Q: What surface of the target, a DUF6086 family protein from Streptomyces, does this antibody Fv cover? Here are the sequences.

Target: MSCYVTIAGKDVWNPANQVGKIFVGQVELVSRILGVESGVEPIIEDECHIDAEKFSAFTSSLSSTVRRTNNFAFRELLQGVLEVCAVLVSRAGSTVSPPVDVPDGLARAMPGFE

Starting design: VH: EVQLVQSGPELKKPGASVKVSCKASGYSFTSYYMNWVRQAPGQGLEWMGWISTKSGKPTYADDFKGRFVFSLDTSVSTAYLQISSLKAEDTAVYYCERGIVDPNWGQGTLVTVSS VL: DIQVTQSPSSLSASVGDRVTITCITSTDDSVYVNWYQQKPGKVPKLLISGAASREPGVPSRFSGSGSGTDFTLTISSLQPEDVATYYCLQRSVDTPTFGQGTKVEIK

This is the structural model for those sequences.
Amino acid sequence: MSCYVTIAGKDVWNPANQVGKIFVGQVELVSRILGVESGVEPIIEDECHIDAEKFSAFTSSLSSTVRRTNNFAFRELLQGVLEVCAVLVSRAGSTVSPPVDVPDGLARAMPGFE
Amino acid sequence: EVQLVQSGPELKKPGASVKVSCKASGYSFTSYYMNWVRQAPGQGLEWMGWISTKSGKPTYADDFKGRFVFSLDTSVSTAYLQISSLKAEDTAVYYCERGIVDPNWGQGTLVTVSS
Amino acid sequence: DIQVTQSPSSLSASVGDRVTITCITSTDDSVYVNWYQQKPGKVPKLLISGAASREPGVPSRFSGSGSGTDFTLTISSLQPEDVATYYCLQRSVDTPTFGQGTKVEIK
């Protein structure tokens, strides 16, 4: 069973349900740590809607935090979620500042529609 | 440009109430928690707490649970700090500030509580 | 609750002196350590974020370092316009905490 992740009505990612649940949970916790709303809504009936403008701002705040933190364990724990967020922001046609170097294979491991 | 514009100074008597406003512009108001910071005259900065601008749920630092209430009016992109049963020791500058990574500060609101 | 202790509480130095301010946190799980400058009658200004990252427009004489529980702000050559109170802010998962401040004056 899979989840449909949409940004501004565009399907951008079709993860397995447990992967989608982990993603939403991580983003929810990170949102509290940063004090920045993610725009990621709860998964309801295998659908997850994301507000494009909030999510782009959230991802940029996360990018800045990961770049600036002097806590290496924190950086390592958050690097993965940052990279996934950056792929989704890019698929929505937006940019992340500061930019995120995404591993070459990650987008292929994040199937979308088409 | 991000701007946080606070209401003007207040002179109050003990036992009164005050409501400080913080109007945001230049960004999506519901995208960032709003923080409140107190600075008594000649003293340091104290984080009072924050409020989620999406849900309206406040979180207060321990010393500020009670007479201090955070609220919002999202229709005008404004956060509020209300202080009830004012005491002389509430005399301070109150700042609103946005976010943690790239914080933007309001200009501060002086509240003076004097007999 | 996390406690943050700055030292010294105040200092007086000559123009051109090297000034070091320390910030010690009661726990090593701080996610973010910031340094602020507040001149009299002004709002606080962010100088250093993430312990060592200088903000745009901040003079290069300001630098930050540290990890774990011990953090420092250094002014390599004190200038007259650096007269201010300096605050560290630690941020953990729960709540941010300011240090009590360090007042810097010119002799």

A: The heavy chain (HC) covers target Leu34, the adjoining Gly35 to Glu37 loop and helical Lys54. The light chain (LC) covers target Ile33 and a stretch of helix and loop from Thr65 to Phe74. Numbering is sequential along each chain. All structures and binding effects here are computed estimates that experiments would have to confirm.

Q: Evaluate the first trial, HC Ser28→Gly with LC Ser53→Leu: better binder, worse binder, or equivalent?

A: A worse binder, by prediction. HC Ser28 has no steady contact, while LC Ser53 rests against target Arg68. Leucine may be too bulky and nonpolar beside that charge, but the variant cannot be placed reliably, so its contacts are unknown. The starting sequence remains the working design.

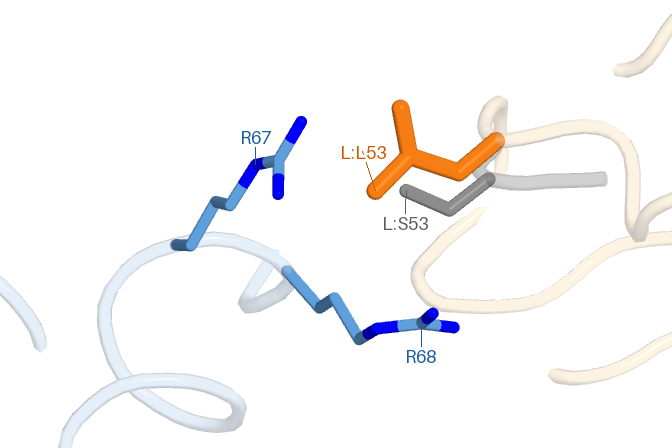
LC Ser53→Leu near target Arg67 and Arg68, with the old side chain gray, the new one orange and target residues blue. Each close-up shows one of several predicted models, with close polar atoms joined by dashes; the text counts only contacts that most of the models share.

Q: True or false: HC Ser52→Asp with LC Ala51→Leu would boost affinity.

A: False; predicted affinity goes down, and neither is kept. HC Ser52 hydrogen-bonds to target Glu37, and LC Ala51 grazes target Asn70. No dependable complex emerges, but aspartate would plausibly replace a hydrogen-bond donor with a charge that repels the glutamate.

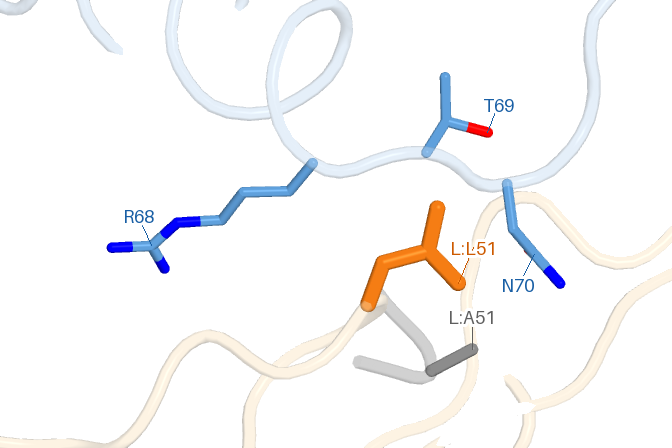
LC Ala51→Leu, overlaid on the earlier design's pose, near target Arg68, Thr69 and Asn70.

Q: True or false: HC Ile100→Leu with LC Gly50→Ala strengthens binding.

A: False; modelled binding gets weaker, so both are dropped. HC Ile100 sits against target Leu34, and LC Gly50 skims target Arg68. The new contacts are uncertain. Shifted branching or an added methyl group could each spoil a close fit.

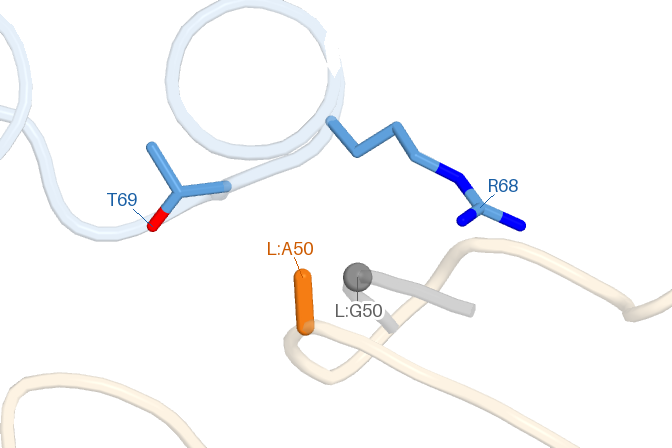
LC Gly50→Ala near target Arg68 and Thr69.

Q: Say whether HC Tyr33→Arg with LC Ser30→Gly, Tyr32→Ala and Ser49→Thr hurts or helps.

A: It hurts predicted binding, and the working design stands. HC Tyr33 lies on target Gly35 and Glu37, bonding backbone to backbone with the glycine. LC Ser30, Tyr32 and Ser49 meet target Asn71, Thr65 and Arg68, respectively. Losing the aromatic rings may cost packing, though there is no trustworthy new structure to show it.

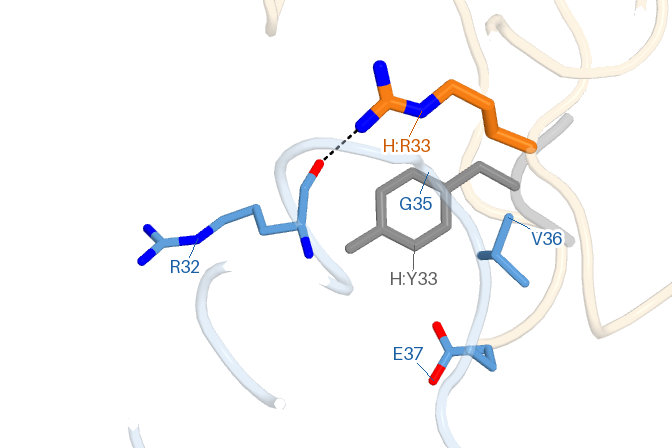
HC Tyr33→Arg near target Arg32, Gly35, Val36 and Glu37.

Q: Evaluate HC Tyr32→Leu and Lys54→Tyr with LC Ser53→Glu and Glu55→Asp: better, worse, or equivalent?

A: Worse, as computed, so none carries forward. HC Tyr32 touches target Val36, and HC Lys54 touches target Glu37. LC Ser53 and Glu55 both meet target Arg68, the glutamate through a salt bridge. A shorter aspartate might not reach, but the variant's position is unresolved.

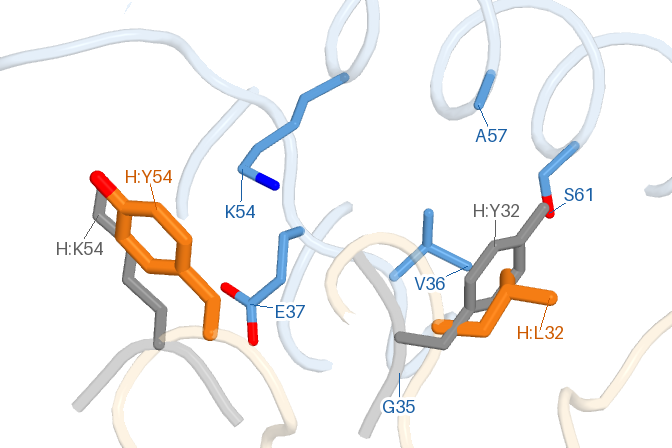
HC Tyr32→Leu and Lys54→Tyr near target Val36, Glu37 and Lys54.

Q: True or false: HC Val101→Ser with LC Tyr32→Phe would raise affinity.

A: False; predicted affinity stays about level, and the working design is unchanged. HC Val101 brushes the target helix from Ser61 to Arg68, whereas serine makes no lasting contact. LC Phe32 leans on target Thr65 as tyrosine does, suggesting that the hydroxyl is dispensable. A backbone hydrogen bond to target Asn70 moves from LC Gly66 to LC Val33.

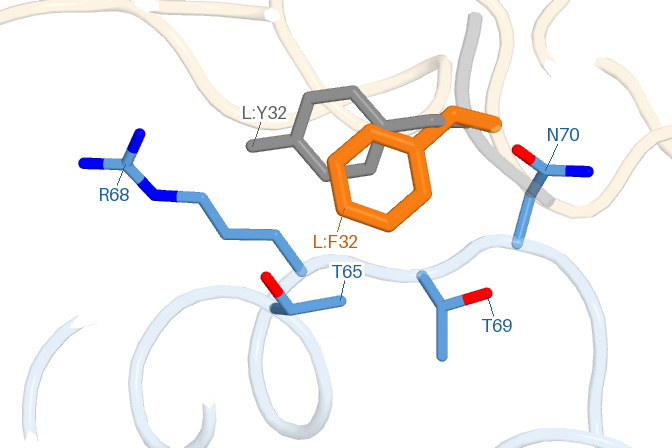
LC Tyr32→Phe near target Thr65, Arg68, Thr69 and Asn70.

Q: True or false: HC Thr30→Gln with HC Ser31→Arg strengthens binding.

A: False; binding is expected to weaken, and both are discarded. HC Thr30 hydrogen-bonds to target Lys54, and HC Ser31 pairs its backbone with that of target Glu37. Longer side chains might disturb this close approach, although no clear binding arrangement is predicted.

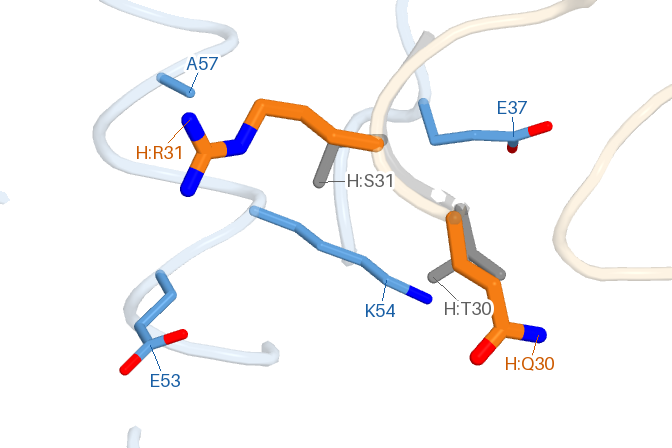
HC Ser31→Arg and Thr30→Gln near target Glu37, Glu53 and Lys54.

Q: Does HC Ser31→Leu with HC Val101→Asp hurt or help?

A: It hurts in the prediction, so neither stays. Leucine would put a nonpolar group beside the backbone bond to target Glu37, and aspartate a charge where valine skirts the target helix. Either could be unfavorable, but the new geometry is too uncertain to tell.

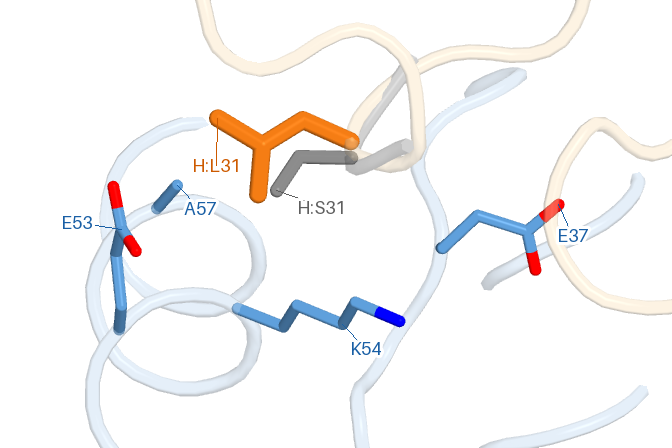
HC Ser31→Leu near target Glu37, Glu53 and Lys54.

Q: Evaluate HC Trp50→Ile with HC Ser52→Asp: better, worse, or equivalent?

A: A worse predicted binder, also set aside. HC Trp50 covers target Gly35, and HC Ser52 bonds to target Glu37. The variant has no reliable placement. Both trials containing HC Asp52 fare worse, which fits charge repulsion, though neither isolates it.

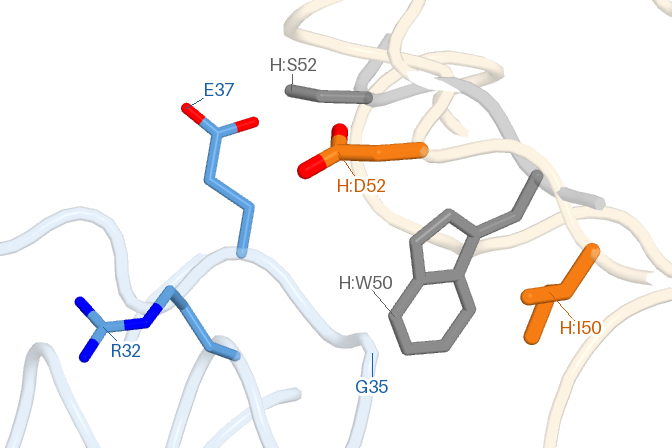
HC Trp50→Ile and Ser52→Asp near target Arg32, Gly35 and Glu37.

Q: True or false: HC Thr30→Ala, Tyr33→Leu and Thr53→Asn with LC Arg91→Asn would boost affinity.

A: False; computed affinity falls, and the starting sequence is still the working design. The replacements remove the HC hydroxyl that bonds to target Lys54 and the ring over target Gly35. HC Thr53 and LC Arg91 only graze target Glu37 and Ile33, respectively. Without a credible new complex, the cause stays open.

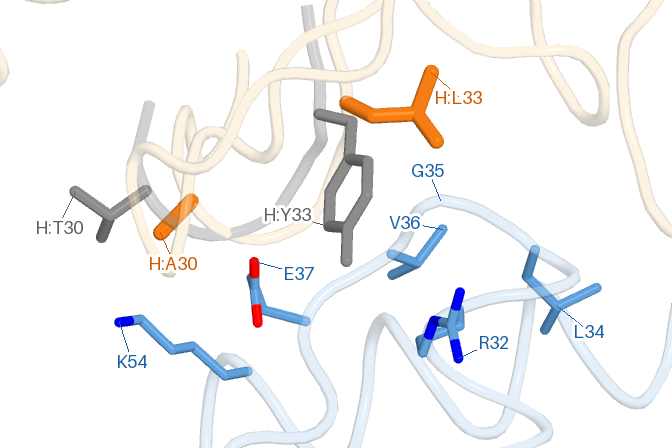
HC Tyr33→Leu and Thr30→Ala, overlaid on the earlier design's pose, near target Gly35, Glu37 and Lys54.

Q: True or false: HC Tyr32→Lys with LC Glu55→Gln strengthens binding.

A: False; predicted binding gets weaker, and neither is retained. Lysine removes the ring against target Val36, and neutral glutamine cannot keep the salt bridge to target Arg68. Either loss could matter, though the resulting contacts cannot be established.

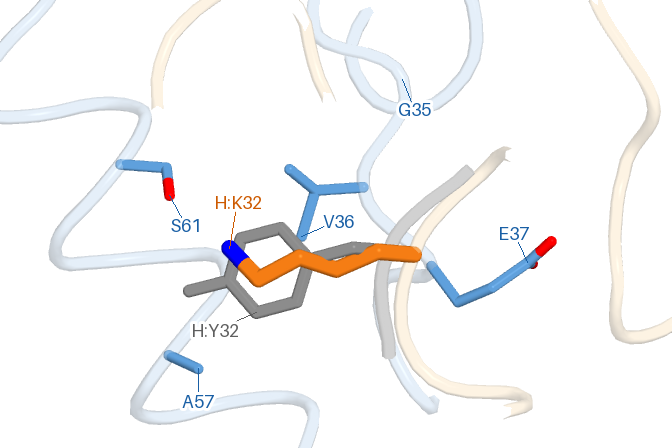
HC Tyr32→Lys near target Val36, Ala57 and Ser61.

Q: Say whether HC Tyr33→Phe with HC Lys54→Ser hurts or helps.

A: It helps predicted binding greatly, and this becomes the working design. HC Phe33 keeps tyrosine's contacts with target Gly35 and Glu37 and adds packing against target Arg32. Where HC Lys54 merely touches target Glu37, serine also hydrogen-bonds to it through both backbone and side chain, and the HC Thr53 backbone joins in. A small polar residue may let this loop cradle the glutamate, though the gain belongs to the pair of replacements.

Elsewhere, LC Tyr32 gains contact with target Thr69 and LC Gly50 a backbone bond with target Asn70, while HC Trp50 leaves target Gly35.

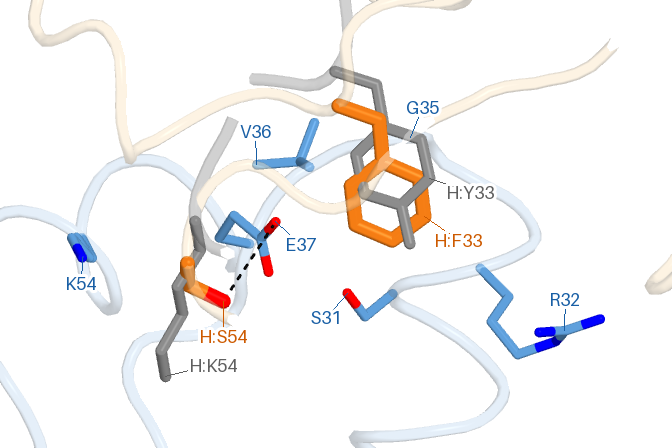
HC Tyr33→Phe and Lys54→Ser near target Arg32, Gly35 and Glu37.

Q: Evaluate HC Ser54→Tyr with LC Arg91→Ser: better, worse, or equivalent?

A: Far worse, by prediction, so both are rejected. In the working design, HC Ser54 bonds to target Glu37, and LC Arg91 to the backbone of target Arg32 and Ile33. The variant finds no convincing fit. Tyrosine may crowd the glutamate, and serine is probably too short to stand in for arginine.

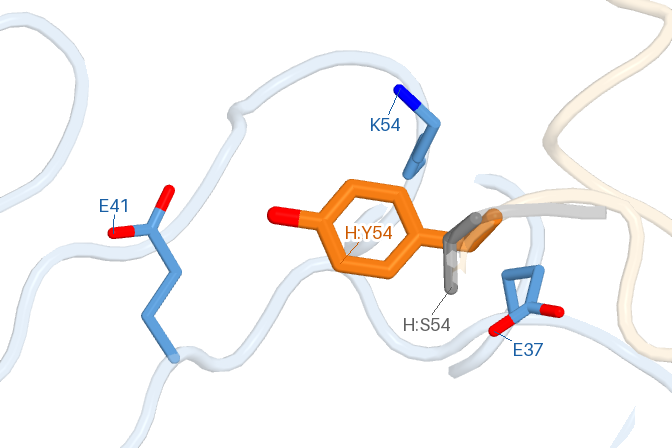
HC Ser54→Tyr near target Glu37, Glu41 and Lys54.

Q: True or false: HC Ser31→Asn and Asp102→Glu with LC Tyr32→Phe and Ser49→Ile would boost affinity.

A: True, predicted affinity goes up, and all four enter the working design. HC Asn31 keeps the backbone bond with target Glu37 and adds a hydrogen bond to target Glu53, plausibly because its amide reaches farther. HC position 102 has no steady contact before or after.

LC Phe32 stays on target Thr65 but trades target Thr69 for the nonpolar Ile33 and Phe74. At LC framework position 49, a hydrogen bond to target Arg68 gives way to packing, while LC Ser53 shifts its bond from that arginine's backbone to its side chain. LC Val31 also reaches target Ile33. Better nonpolar packing may contribute, but no replacement is isolated.

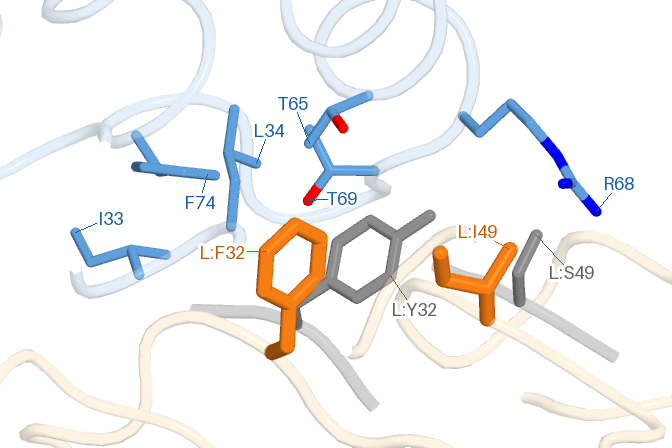
LC Tyr32→Phe and Ser49→Ile near target Ile33, Thr65, Arg68 and Phe74.

Q: True or false: HC Ser55→Thr with LC Pro96→Ser strengthens binding.

A: True, modelled binding improves, and both are kept. Neither position steadily touches the target before or after, so their own contacts do not explain it. Elsewhere, HC Trp50, HC Ile100 and LC Asp94 gain packing against target Gly35, Leu34 and Arg32, respectively, perhaps because the loops settle differently.

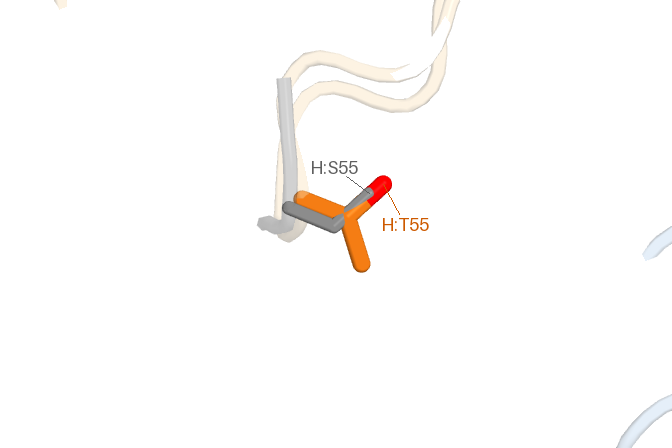
HC Ser55→Thr, with no target residue close enough to be drawn.

Q: Which design comes out best overall?

A: The current working design, predicted to bind far better than the start, with a confidently modelled interface. It carries HC Ser31→Asn, Tyr33→Phe, Lys54→Ser, Ser55→Thr and Asp102→Glu, plus LC Tyr32→Phe, Ser49→Ile and Pro96→Ser.

Final design: VH: EVQLVQSGPELKKPGASVKVSCKASGYSFTNYFMNWVRQAPGQGLEWMGWISTSTGKPTYADDFKGRFVFSLDTSVSTAYLQISSLKAEDTAVYYCERGIVEPNWGQGTLVTVSS VL: DIQVTQSPSSLSASVGDRVTITCITSTDDSVFVNWYQQKPGKVPKLLIIGAASREPGVPSRFSGSGSGTDFTLTISSLQPEDVATYYCLQRSVDTSTFGQGTKVEIK

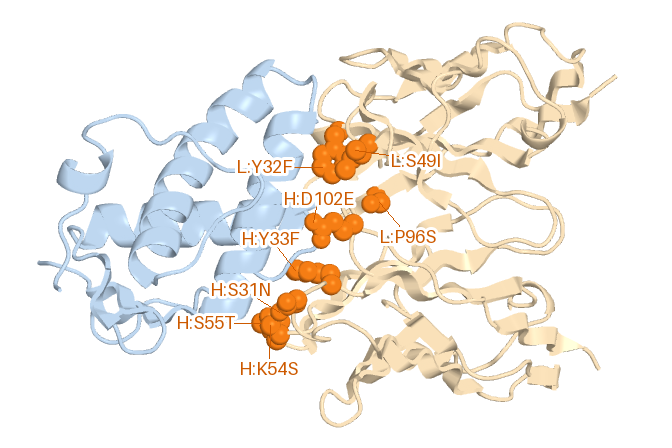
The whole final complex, with the target pale blue, the binder pale orange and side chains that differ from the start as orange spheres.

Q: What does this target want from a binder?

A: The predictions favor aromatic rings at HC 32, 33 and 50 over the target's Arg32 to Glu37 stretch, and small hydroxyl-bearing residues at HC 52 to 54, offering backbone and side-chain hydrogen bonds to target Glu37. Compact polar residues at HC 30 and 31 suit target Lys54 and Glu53.

They also favor branched nonpolar residues at HC 100 and 101 against target Leu34, and at LC 31 and 93 against target Ile33. Target Arg68 takes a salt bridge from LC Glu55, packing from LC Ile49 and a hydrogen bond from LC Ser53. Target Arg32 pairs with LC Asp94 while LC Arg91 holds its backbone.

Because replacements come in groups, the warnings are tentative. The predictions lean against a negative charge at HC 52, a bulky ring at HC 54, removing the HC aromatic rings, and shortening or neutralizing LC Glu55 or Arg91.